# Shaping a nanobody against the β-bungarotoxin A1 chain

Target, the basic phospholipase A2 β-bungarotoxin A1 chain of Bungarus caeruleus: NLINFMNMIRYTIPCEKTWGEYTNYGCYCGAGGSGTPIDALDRCCYVHDNCYGDAEKIHKCSPKTQSYSYKLTRRTIICYGAAGTCARIVCDCDRTAALCFGDSEYIEGHKRIDTKRYCQ

Starting nanobody: EVQLLESGGGEVQPGGSLRLSCAASGFTFSSYVMSWYRQAPGKQREWVSTINKHGLSLYAESVKGRFTISRDNAKNTLYLQMSSLRAEDTAVYYCAKYGPTYNFTPTDRLSWGQGTLVTVKP

Modelled complex:
């Protein structure tokens, strides 16, 4: 669920950043999404949005509310559960994005952009 | 193979102007978001400006109103027009293309060139 995802994000991002700074960034981080991702962090969000879309449409899951079992280790995030279940599918979506956020540069000028203008 | 070749740097007086160019090859230039970064001696590399594929631009606060990023997709060239230059603009300037992260990749990779030195005399 989104609380699980928030905890993964808090774990992977630099300690001086808050998870909220990743909720309105570029063209895809936050509500909705359109156009070409403007950088690597924005592309993390693009991939995550599509992952949730596939979970909803193909696998009939509810990604925002699906709880799952996971473990935060020093090196990575481990998702539990049988492959193909909604818990595992959604956990894998969130894991992929959280690790991507931690490995991507945060550009201050790319947060809170005018998406109607810049995301065509 | 991606190649980015910056040019146009040099020495200028305060208040002067320079135009930087970046010749791009090895990728479909018109399809990518492009950026300029700079690195002053002893400092970390910092973001300067970004331009999307349609020519719309974003700027670091420190350069707004003085710098203009532009692109010529027919010539595969990125530009940075710098005016009202100040001593704090002295740096090596880098043209950058963000790497493909379409597949799951935990590491973002920027491609950039060797840079071009801009020196603003005191």
């Amino acid at each position: 669920n989104l609380i699980n995802f928030m905890n993964m994000i808090r774990y992977t991002i630099p300690c001086e950043k808050t998870w909220g700074e990743y909720t309105n960034y570029g063209c895809y981080c936050g509500a909705g999404g359109s156009g070409t991702p403007i950088d690597a962090l924005d592309r993390c969000c693009y991939v995550h949005d599509n992952c949730y879309g596939d979970a909803e449409k193909i696998h009939k899951c509810s990604p925002k509310t699906q709880s799952y079992s996971y473990k935060l280790t020093r090196r990575t995030i481990i998702c539990y559960g049988a492959a193909g279940t909604c818990a595992r599918i959604v956990c894998d979506c969130d894991r992929t994005a959280a690790l991507c956020f931690g490995d991507s540069e945060y550009i201050e000028g790319h947060k809170r952009i005018d998406t109607k203008r810049y995301c065509q | 193979e991606v190649q980015l070749l910056e040019s146009g740097g040099g020495e200028v007086q305060p208040g002067g102007s320079l135009r930087l160019s970046c010749a791009a090859s090895g990728f479909t230039f018109s399809s990518y978001v492009m950026s300029w970064y700079r690195q002053a001696p002893g400092k970390q590399r910092e973001w300067v400006s970004t331009i999307n594929k349609h020519g719309l631009s974003l700027y670091a606060e420190s350069v707004k109103g003085r710098f203009t990023i532009s692109r010529d997709n027919a010539k595969n060239t990125l530009y940075l027009q710098m005016s009202s230059l100040r001593a704090e603009d002295t740096a090596v300037y880098y043209c950058a293309k963000y790497g493909p992260t379409y597949n799951f990749t935990p590491t973002d990779r920027l491609s950039w060139g060797q840079g071009t030195l801009v020196t603003v005399k005191p």

The target site spans a loop and helix from Thr36 to Arg43, plus a stretch from Glu105 to Gln120. It mixes hydrophobic residues such as Ile38 and Tyr118 with charged ones. Numbering is sequential along each chain and follows no antibody scheme.

All structures and outcomes here are computed predictions and may not reflect real binding. Each mutant is built on and compared with the reference, the best design so far.

## CDR3 and the target surface

Problem: The starting nanobody has no reliably predicted placement, so the contacts of its Tyr98 and Thr107 are unknown. Does the Y98F+T107S mutant hold the target more tightly?

Solution: Seemingly not; its predicted grip loosens. The placement remains uncertain, leaving no contacts to explain why.

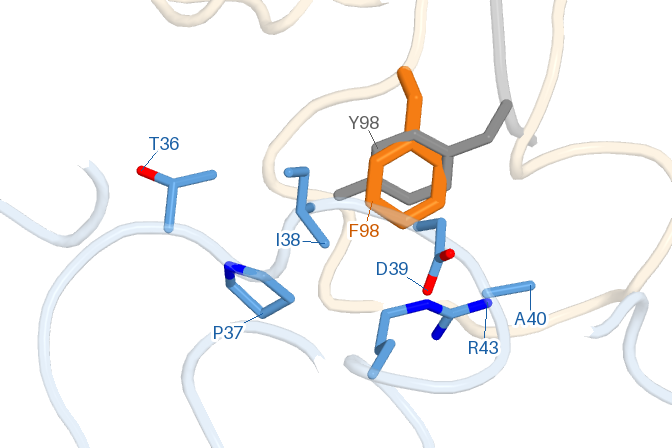
Y98F near target Thr36 to Ala40 and Arg43, with the old side chain gray, the new one orange and target residues blue. Each close-up shows one of several predicted models, with close polar atoms joined by dashes; the text follows the consensus of the predictions, so the two can differ.

Problem: The binder's Pro106 also has no known partner. Does Y98F+P106R compromise binding relative to the start?

Solution: No, it is a large predicted improvement and becomes the reference. A defined complex emerges, with binder Phe98 against target Ile38, Asp39, Ala40 and Arg43, while Arg106 grazes that arginine. Phe98 did not rescue the previous mutant, so replacing the rigid proline may help the loop seat the ring.

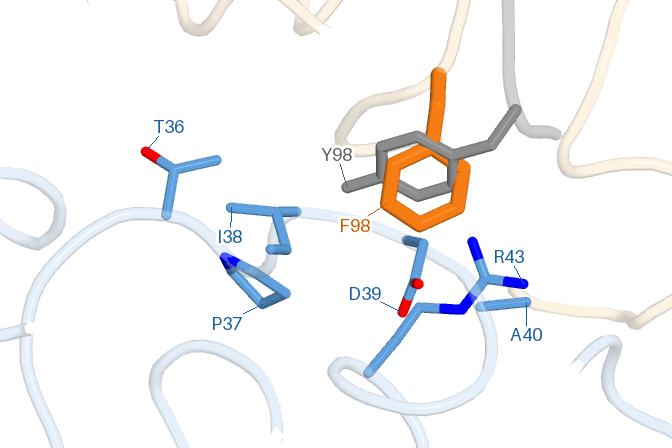
Y98F beside target Ile38, Asp39, Ala40 and Arg43.

## CDR2 and the target's tail

Problem: Binder Leu56 rests on target Tyr118, and binder Arg106 brushes target Arg43. Suppose L56Y+R106N is introduced. What happens to binding?

Solution: It is predicted to weaken. Binder Tyr56 reaches target Arg117 as well as Tyr118, but Asn106 has no lasting partner. Extra packing appears elsewhere too, so the contacts do not readily explain the loss.

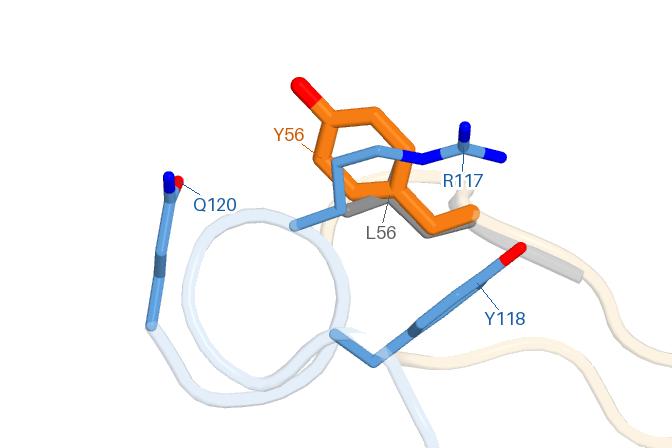
L56Y beside target Arg117, Tyr118 and Gln120.

Problem: Next to Leu56, binder Ser57 makes a backbone hydrogen bond to target Tyr118. Is L56E+S57W+R106A better, worse or a tie?

Solution: Worse, by prediction. Binder Glu56 forms a salt bridge with target Arg117, which also takes the backbone bond from Trp57. However, binder Lys53 loses target Thr36, and binder Phe98 loses target Ile38. The new contacts may come at the cost of shifting the interface.

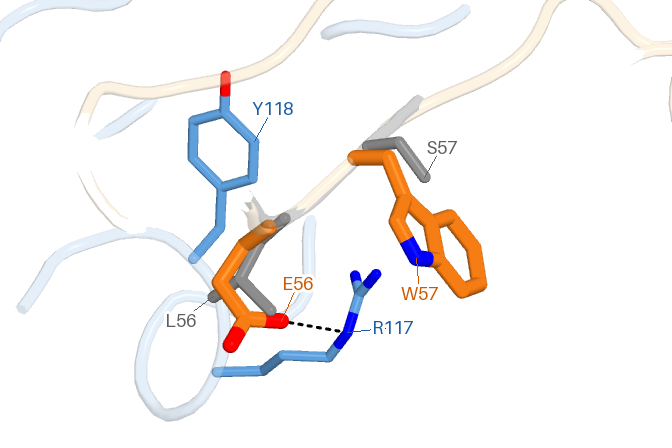
L56E+S57W beside target Arg117 and Tyr118.

## CDR3 around target Arg43

Problem: Binder Gly99 and Thr101 make no consistent contact. Does G99N+T101D tighten the hold?

Solution: Seemingly not; the modelled grip stays similar, and the reference stands. Binder Asn99 finds no partner, and Asp101 only skims target Arg43, perhaps too loosely for their opposite charges to help.

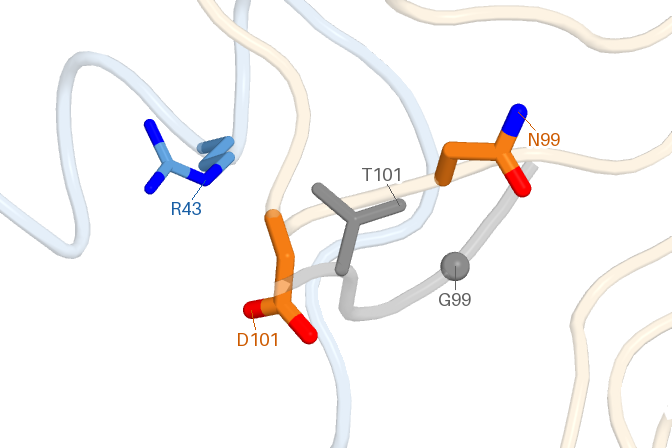
G99N+T101D near target Arg43.

Problem: Binder Phe98 covers the target's Ile38 patch, while Phe104 and, faintly, Arg106 touch target Arg43. Does F98S+F104W+R106N compromise binding?

Solution: Yes, severely, in the prediction. The nanobody no longer has a reliable placement. Serine cannot supply a ring's broad packing, a plausible cause, although the other swaps may contribute.

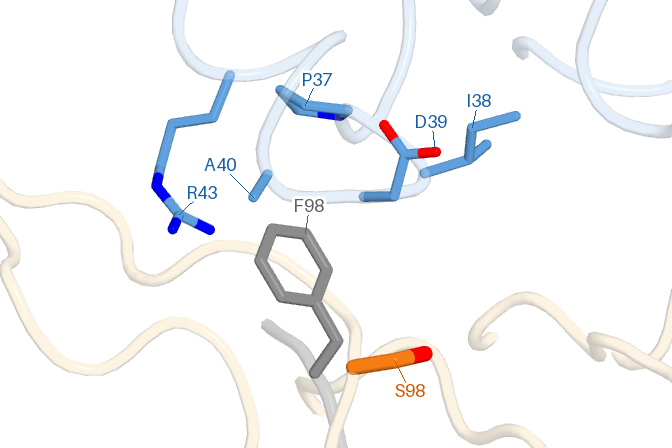
F98S with target Pro37 to Ala40 and Arg43.

## The CDR2 and CDR3 flanks

Problem: Binder Leu56 and Ser57 both meet target Tyr118, while Gly99 has no steady partner. Suppose L56G+S57A+G99N is introduced. What happens to binding?

Solution: It is expected to improve, and this mutant becomes the reference. Binder Gly56 hardly reaches target Tyr118, but Ala57 keeps the backbone bond. Binder Pro100 and Tyr102 engage target Arg43, and binder Arg109 hydrogen-bonds to target Ser104. A slimmer CDR2 may let CDR3 settle, though no swap is tested alone.

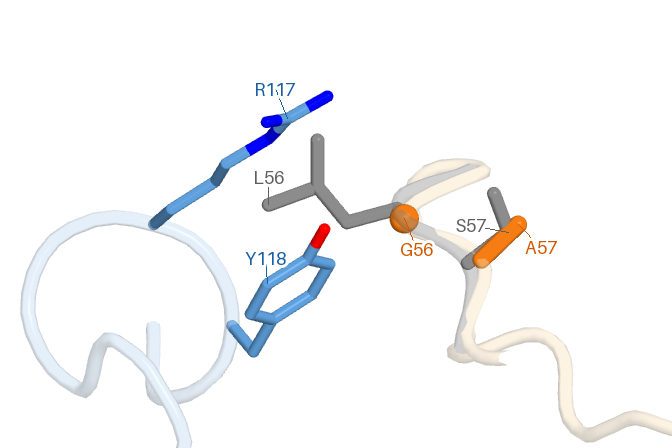
L56G+S57A beside target Arg117 and Tyr118.

Problem: Binder Asn52 hydrogen-bonds to the backbone of target Tyr118, and binder Arg106 now leans on target Asp103. Is N52I+R106Y better, worse or a tie?

Solution: A predicted tie, so neither swap stays. Binder Ile52 lies against target Tyr118, and Tyr106 bonds to the target backbone at Thr96 and Cys100. These gains may be offset as binder Tyr37 loses target Glu105 and binder Ala57 loses its backbone bond.

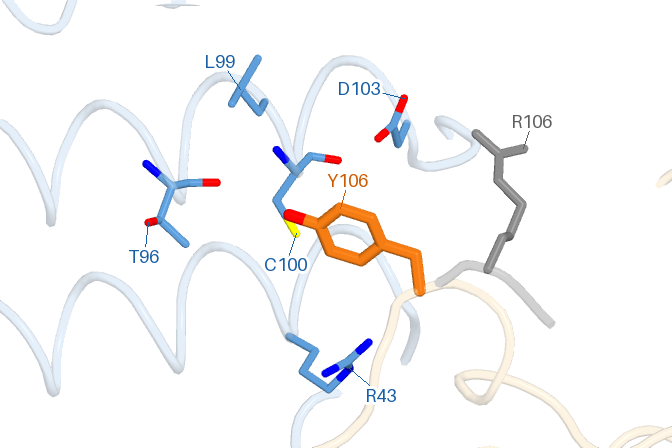
R106Y near target Thr96, Cys100 and Asp103, with the old binder overlaid on the new pose.

Problem: Binder His54 grazes target Gln120, and binder Arg109 contacts target Ala40 and Ser104. Does H54K+R109W hold on more tightly?

Solution: Seemingly not; the computed grip loosens. Binder Lys54 still only grazes its partner. Trp109 lies against target Ala40 and Arg43 without the Ser104 bond, and binder Pro100 loses its backbone bond. The bulky ring may displace the loop.

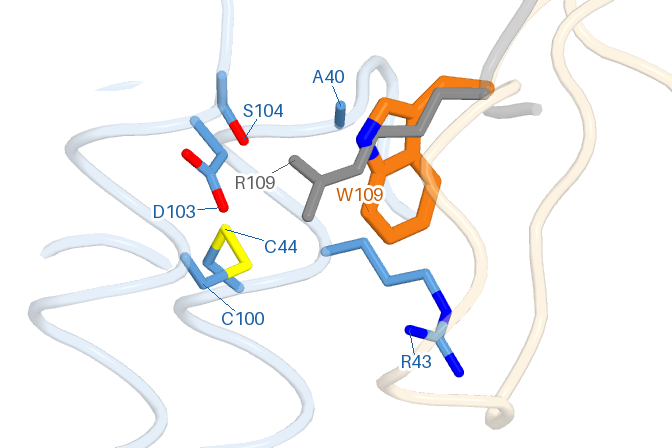
R109W among target Ala40, Arg43, Asp103 and Ser104.

## The middle of CDR3

Problem: Binder Tyr102 rests on target Arg43, while Ser31 in CDR1 has no regular contact. Does S31N+Y102F compromise binding?

Solution: No, it is predicted to match the reference, which stays. Binder Asn31 remains unengaged, while Phe102 meets target Tyr46 and bonds through its backbone to target Arg43. The tyrosine's hydroxyl seems dispensable.

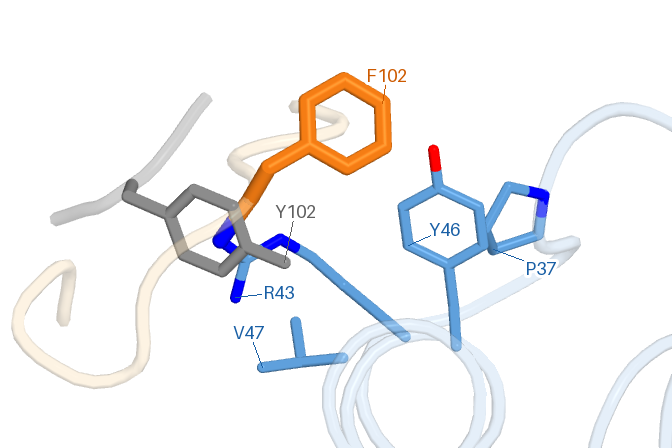
Y102F near target Arg43, Tyr46 and Val47, with the old binder overlaid on the new pose.

Problem: Binder Asn52 bonds to target Tyr118, while Pro100 and Tyr102 hold target Arg43. Suppose N52V+P100E+Y102W is introduced. What happens to binding?

Solution: It is predicted to weaken sharply. No dependable complex remains to inspect. Losing both the asparagine's hydrogen bond and the proline's rigidity is one possible cause.

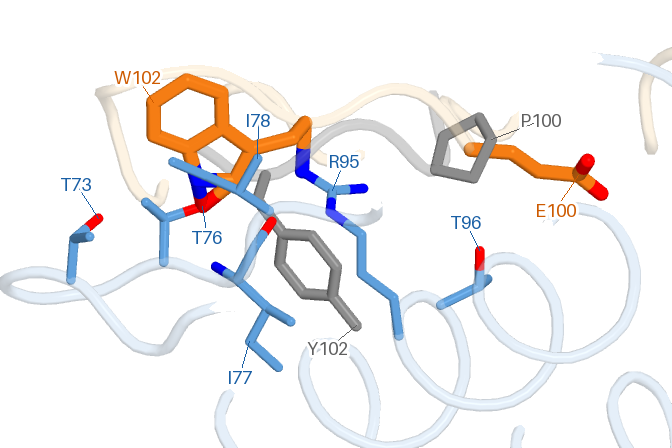
P100E+Y102W with target Thr76, Ile78, Arg95 and Thr96, with the old binder overlaid on the new pose.

Problem: Binder Thr50, Tyr102 and Arg106 lie against target His110, Arg43 and Asp103, respectively. Is T50N+Y102E+R106S better, worse or a tie?

Solution: Far worse, as modelled. Each position keeps its partner, and binder Glu102 even forms a salt bridge. But Asn50 only hydrogen-bonds, without packing, and binder Val33 and Tyr37 lose target Ile38 and Glu105. Binder Arg109 also nears target Arg43, so repulsion may compound the lost packing.

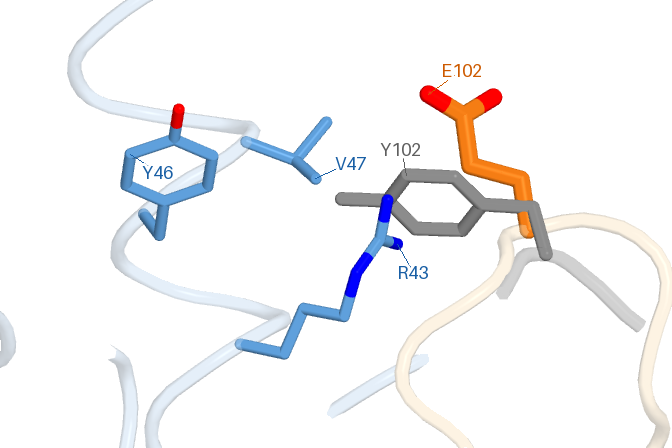
Y102E beside target Arg43, Tyr46 and Val47.

## The base of CDR3

Problem: Binder Arg109 touches target Ala40 and Ser104, while its neighbor Leu110 lacks a steady partner. Does R109S+L110Y tighten the hold?

Solution: Seemingly yes; predicted binding improves, making this the reference. Binder Ser109 and the Asn99 backbone hydrogen-bond to target Arg43, and Tyr110 brushes target Asp39, Ala40 and Ile107. Either the small neutral residue or the added ring could be helping.

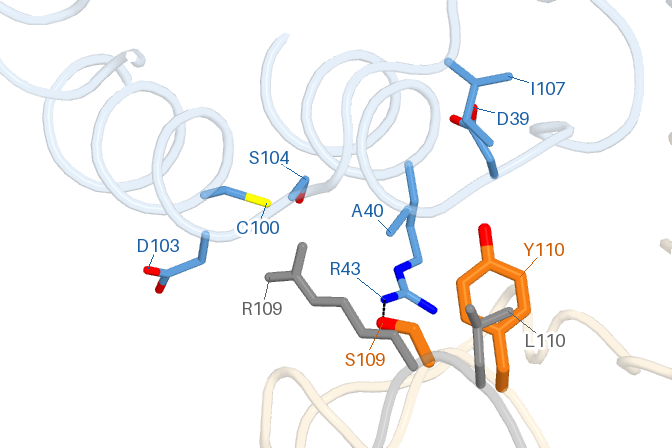
R109S+L110Y among target Asp39, Ala40, Arg43 and Ile107.

Problem: Binder His54 now rests on target Gln120, and binder Ser109 bonds to target Arg43. Does H54K+S109R compromise binding?

Solution: No, the prediction matches the reference, which is retained. Binder Lys54 keeps the packing, Arg109 bonds to target Asp103 and Ser104, and Tyr110 bonds to the backbone of target Ala40. Since arginine returns without evident cost, Tyr110 may account for the previous gain.

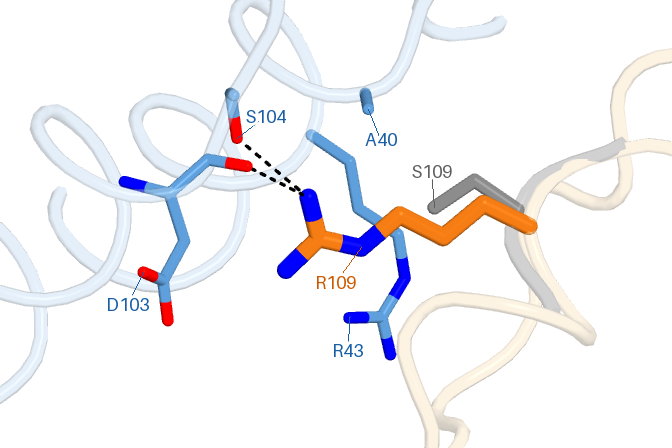
S109R among target Ala40, Arg43, Asp103 and Ser104.

Problem: Binder Phe98 spans target Pro37 to Ala40 and Arg43, and binder Pro100 sits on target Thr36. Suppose F98D+P100Y is introduced. What happens to binding?

Solution: It is expected to weaken. Binder Asp98 forms a salt bridge with target Arg43, and Tyr100 touches target Thr36 and Arg43, but binder Asn99 and Ser109 lose their bonds. A charge pair seems a poor substitute for broad aromatic packing, though losing the proline may also matter.

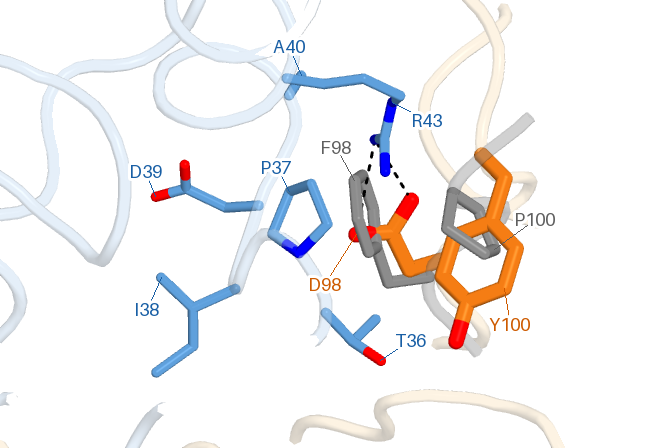
F98D+P100Y beside target Thr36 to Ala40 and Arg43.

## Around the rim

Problem: Binder Gly56 skims target Tyr118, Tyr102 leans on target Arg43, and Arg106 pairs with target Asp103. Is G56I+Y102D+R106K better, worse or a tie?

Solution: A computed tie, leaving the reference unchanged. Binder Lys106 preserves the salt bridge, and Ile56 covers target Arg117 and Tyr118. That gain may be cancelled as binder Asp102 makes only light contact and Lys53 loses its bond to target Thr36.

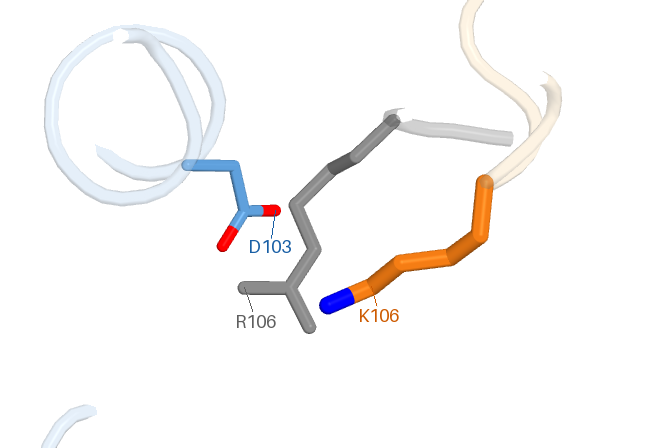
R106K beside target Asp103.

Problem: Binder Val33 lightly touches target Pro37 and Ile38, as Gly56 does target Tyr118. Does V33I+G56P hold on more tightly?

Solution: Seemingly not; its predicted grip probably loosens. Binder Ile33 presses on target Thr36 and Ile38, and Pro56 on target Tyr118, while His54 leaves target Gln120. These mixed changes offer no clear explanation.

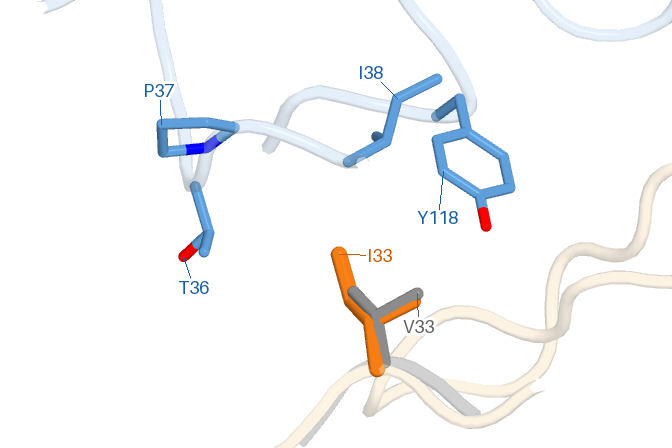
V33I near target Thr36, Pro37, Ile38 and Tyr118.

Problem: Binder Lys53 hydrogen-bonds to target Thr36, and Tyr102 rests on target Arg43. Does K53P+Y102W compromise binding?

Solution: No, it is modelled as about equal, and the reference stays. Binder Pro53 loses the bond, while Trp102 reaches target Thr96 as well as Arg43, perhaps compensating.

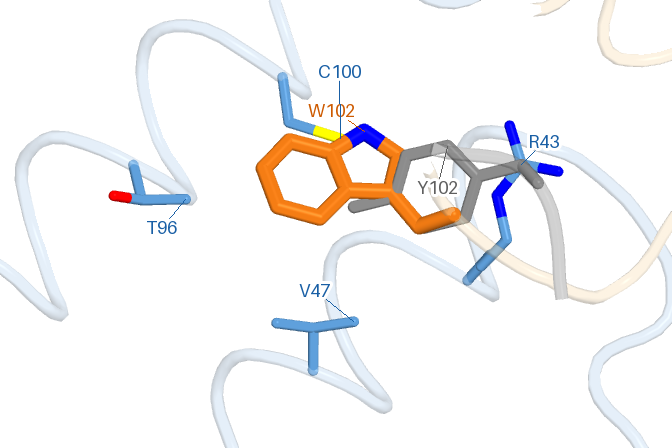
Y102W among target Arg43, Val47, Thr96 and Cys100.

Problem: Neither Ser31 nor Asp108 of the binder consistently touches the target. Suppose S31N+D108K is introduced. What happens to binding?

Solution: It is predicted to improve, and both swaps are kept. Neither new residue finds a steady partner, so contacts do not explain the gain. S31N appeared earlier in a tie, which hints at an indirect effect of the charge reversal without proving one.

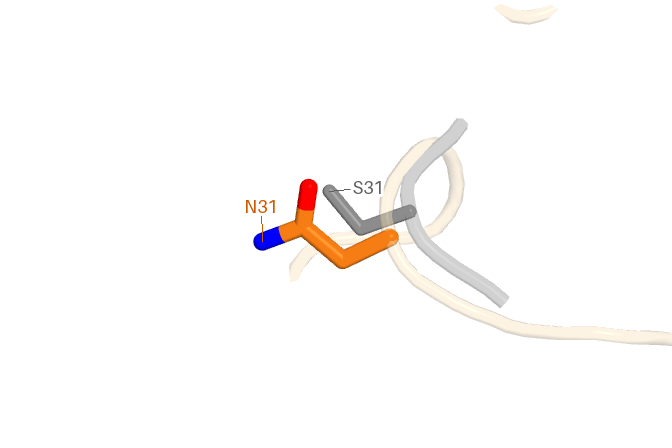
S31N, with no target residue near enough to draw.

## What the target wants

That mutant is the best overall and is predicted to bind far better than the start. It carries S31N+L56G+S57A+Y98F+G99N+P106R+D108K+R109S+L110Y.

Final sequence: EVQLLESGGGEVQPGGSLRLSCAASGFTFSNYVMSWYRQAPGKQREWVSTINKHGGALYAESVKGRFTISRDNAKNTLYLQMSSLRAEDTAVYYCAKFNPTYNFTRTKSYSWGQGTLVTVKP

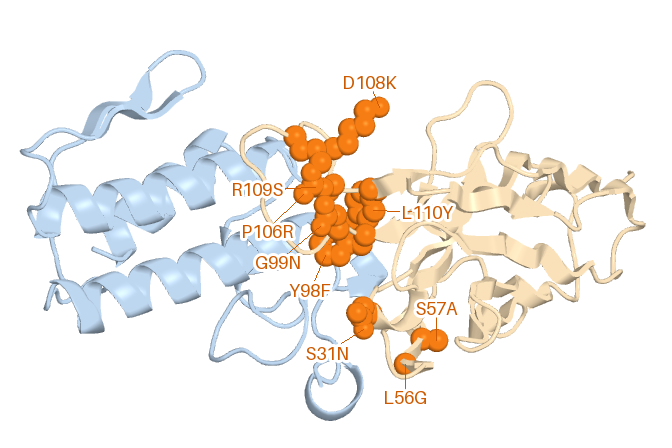
The whole final complex, with the target pale blue, the binder pale orange and side chains that differ from the start as orange spheres.

The predictions favor phenylalanine at binder position 98, spread over target Pro37 to Ala40 and Arg43, with binder Pro100 against target Thr36. Around target Arg43 they favor packing and neutral hydrogen bonds, supplied by binder Tyr102, Ser109 and the Asn99 backbone. Binder position 102 tolerates several side chains, 106 seems to prefer a long one (arginine, lysine or tyrosine), and 109 accepts serine or arginine beside Tyr110.

Toward the target's tail, they favor preserving the hydrogen bonds from binder Asn52 and Ala57 to target Tyr118. Small residues suit binder positions 56 and 57, although isoleucine is tolerated at 56. Binder Trp47, Thr50 and Leu58 surround target His110, while binder Val33 and Tyr37 meet target Ile38 and Glu105.

Because the swaps come in groups, the warnings are tentative. The predictions disfavor small polar residues at binder position 98, replacing Pro100, short side chains at 106, and tryptophan at 57 or 109. They also give no reason to chase the target's arginines with acidic residues, since no mutant that adds one improves on its reference.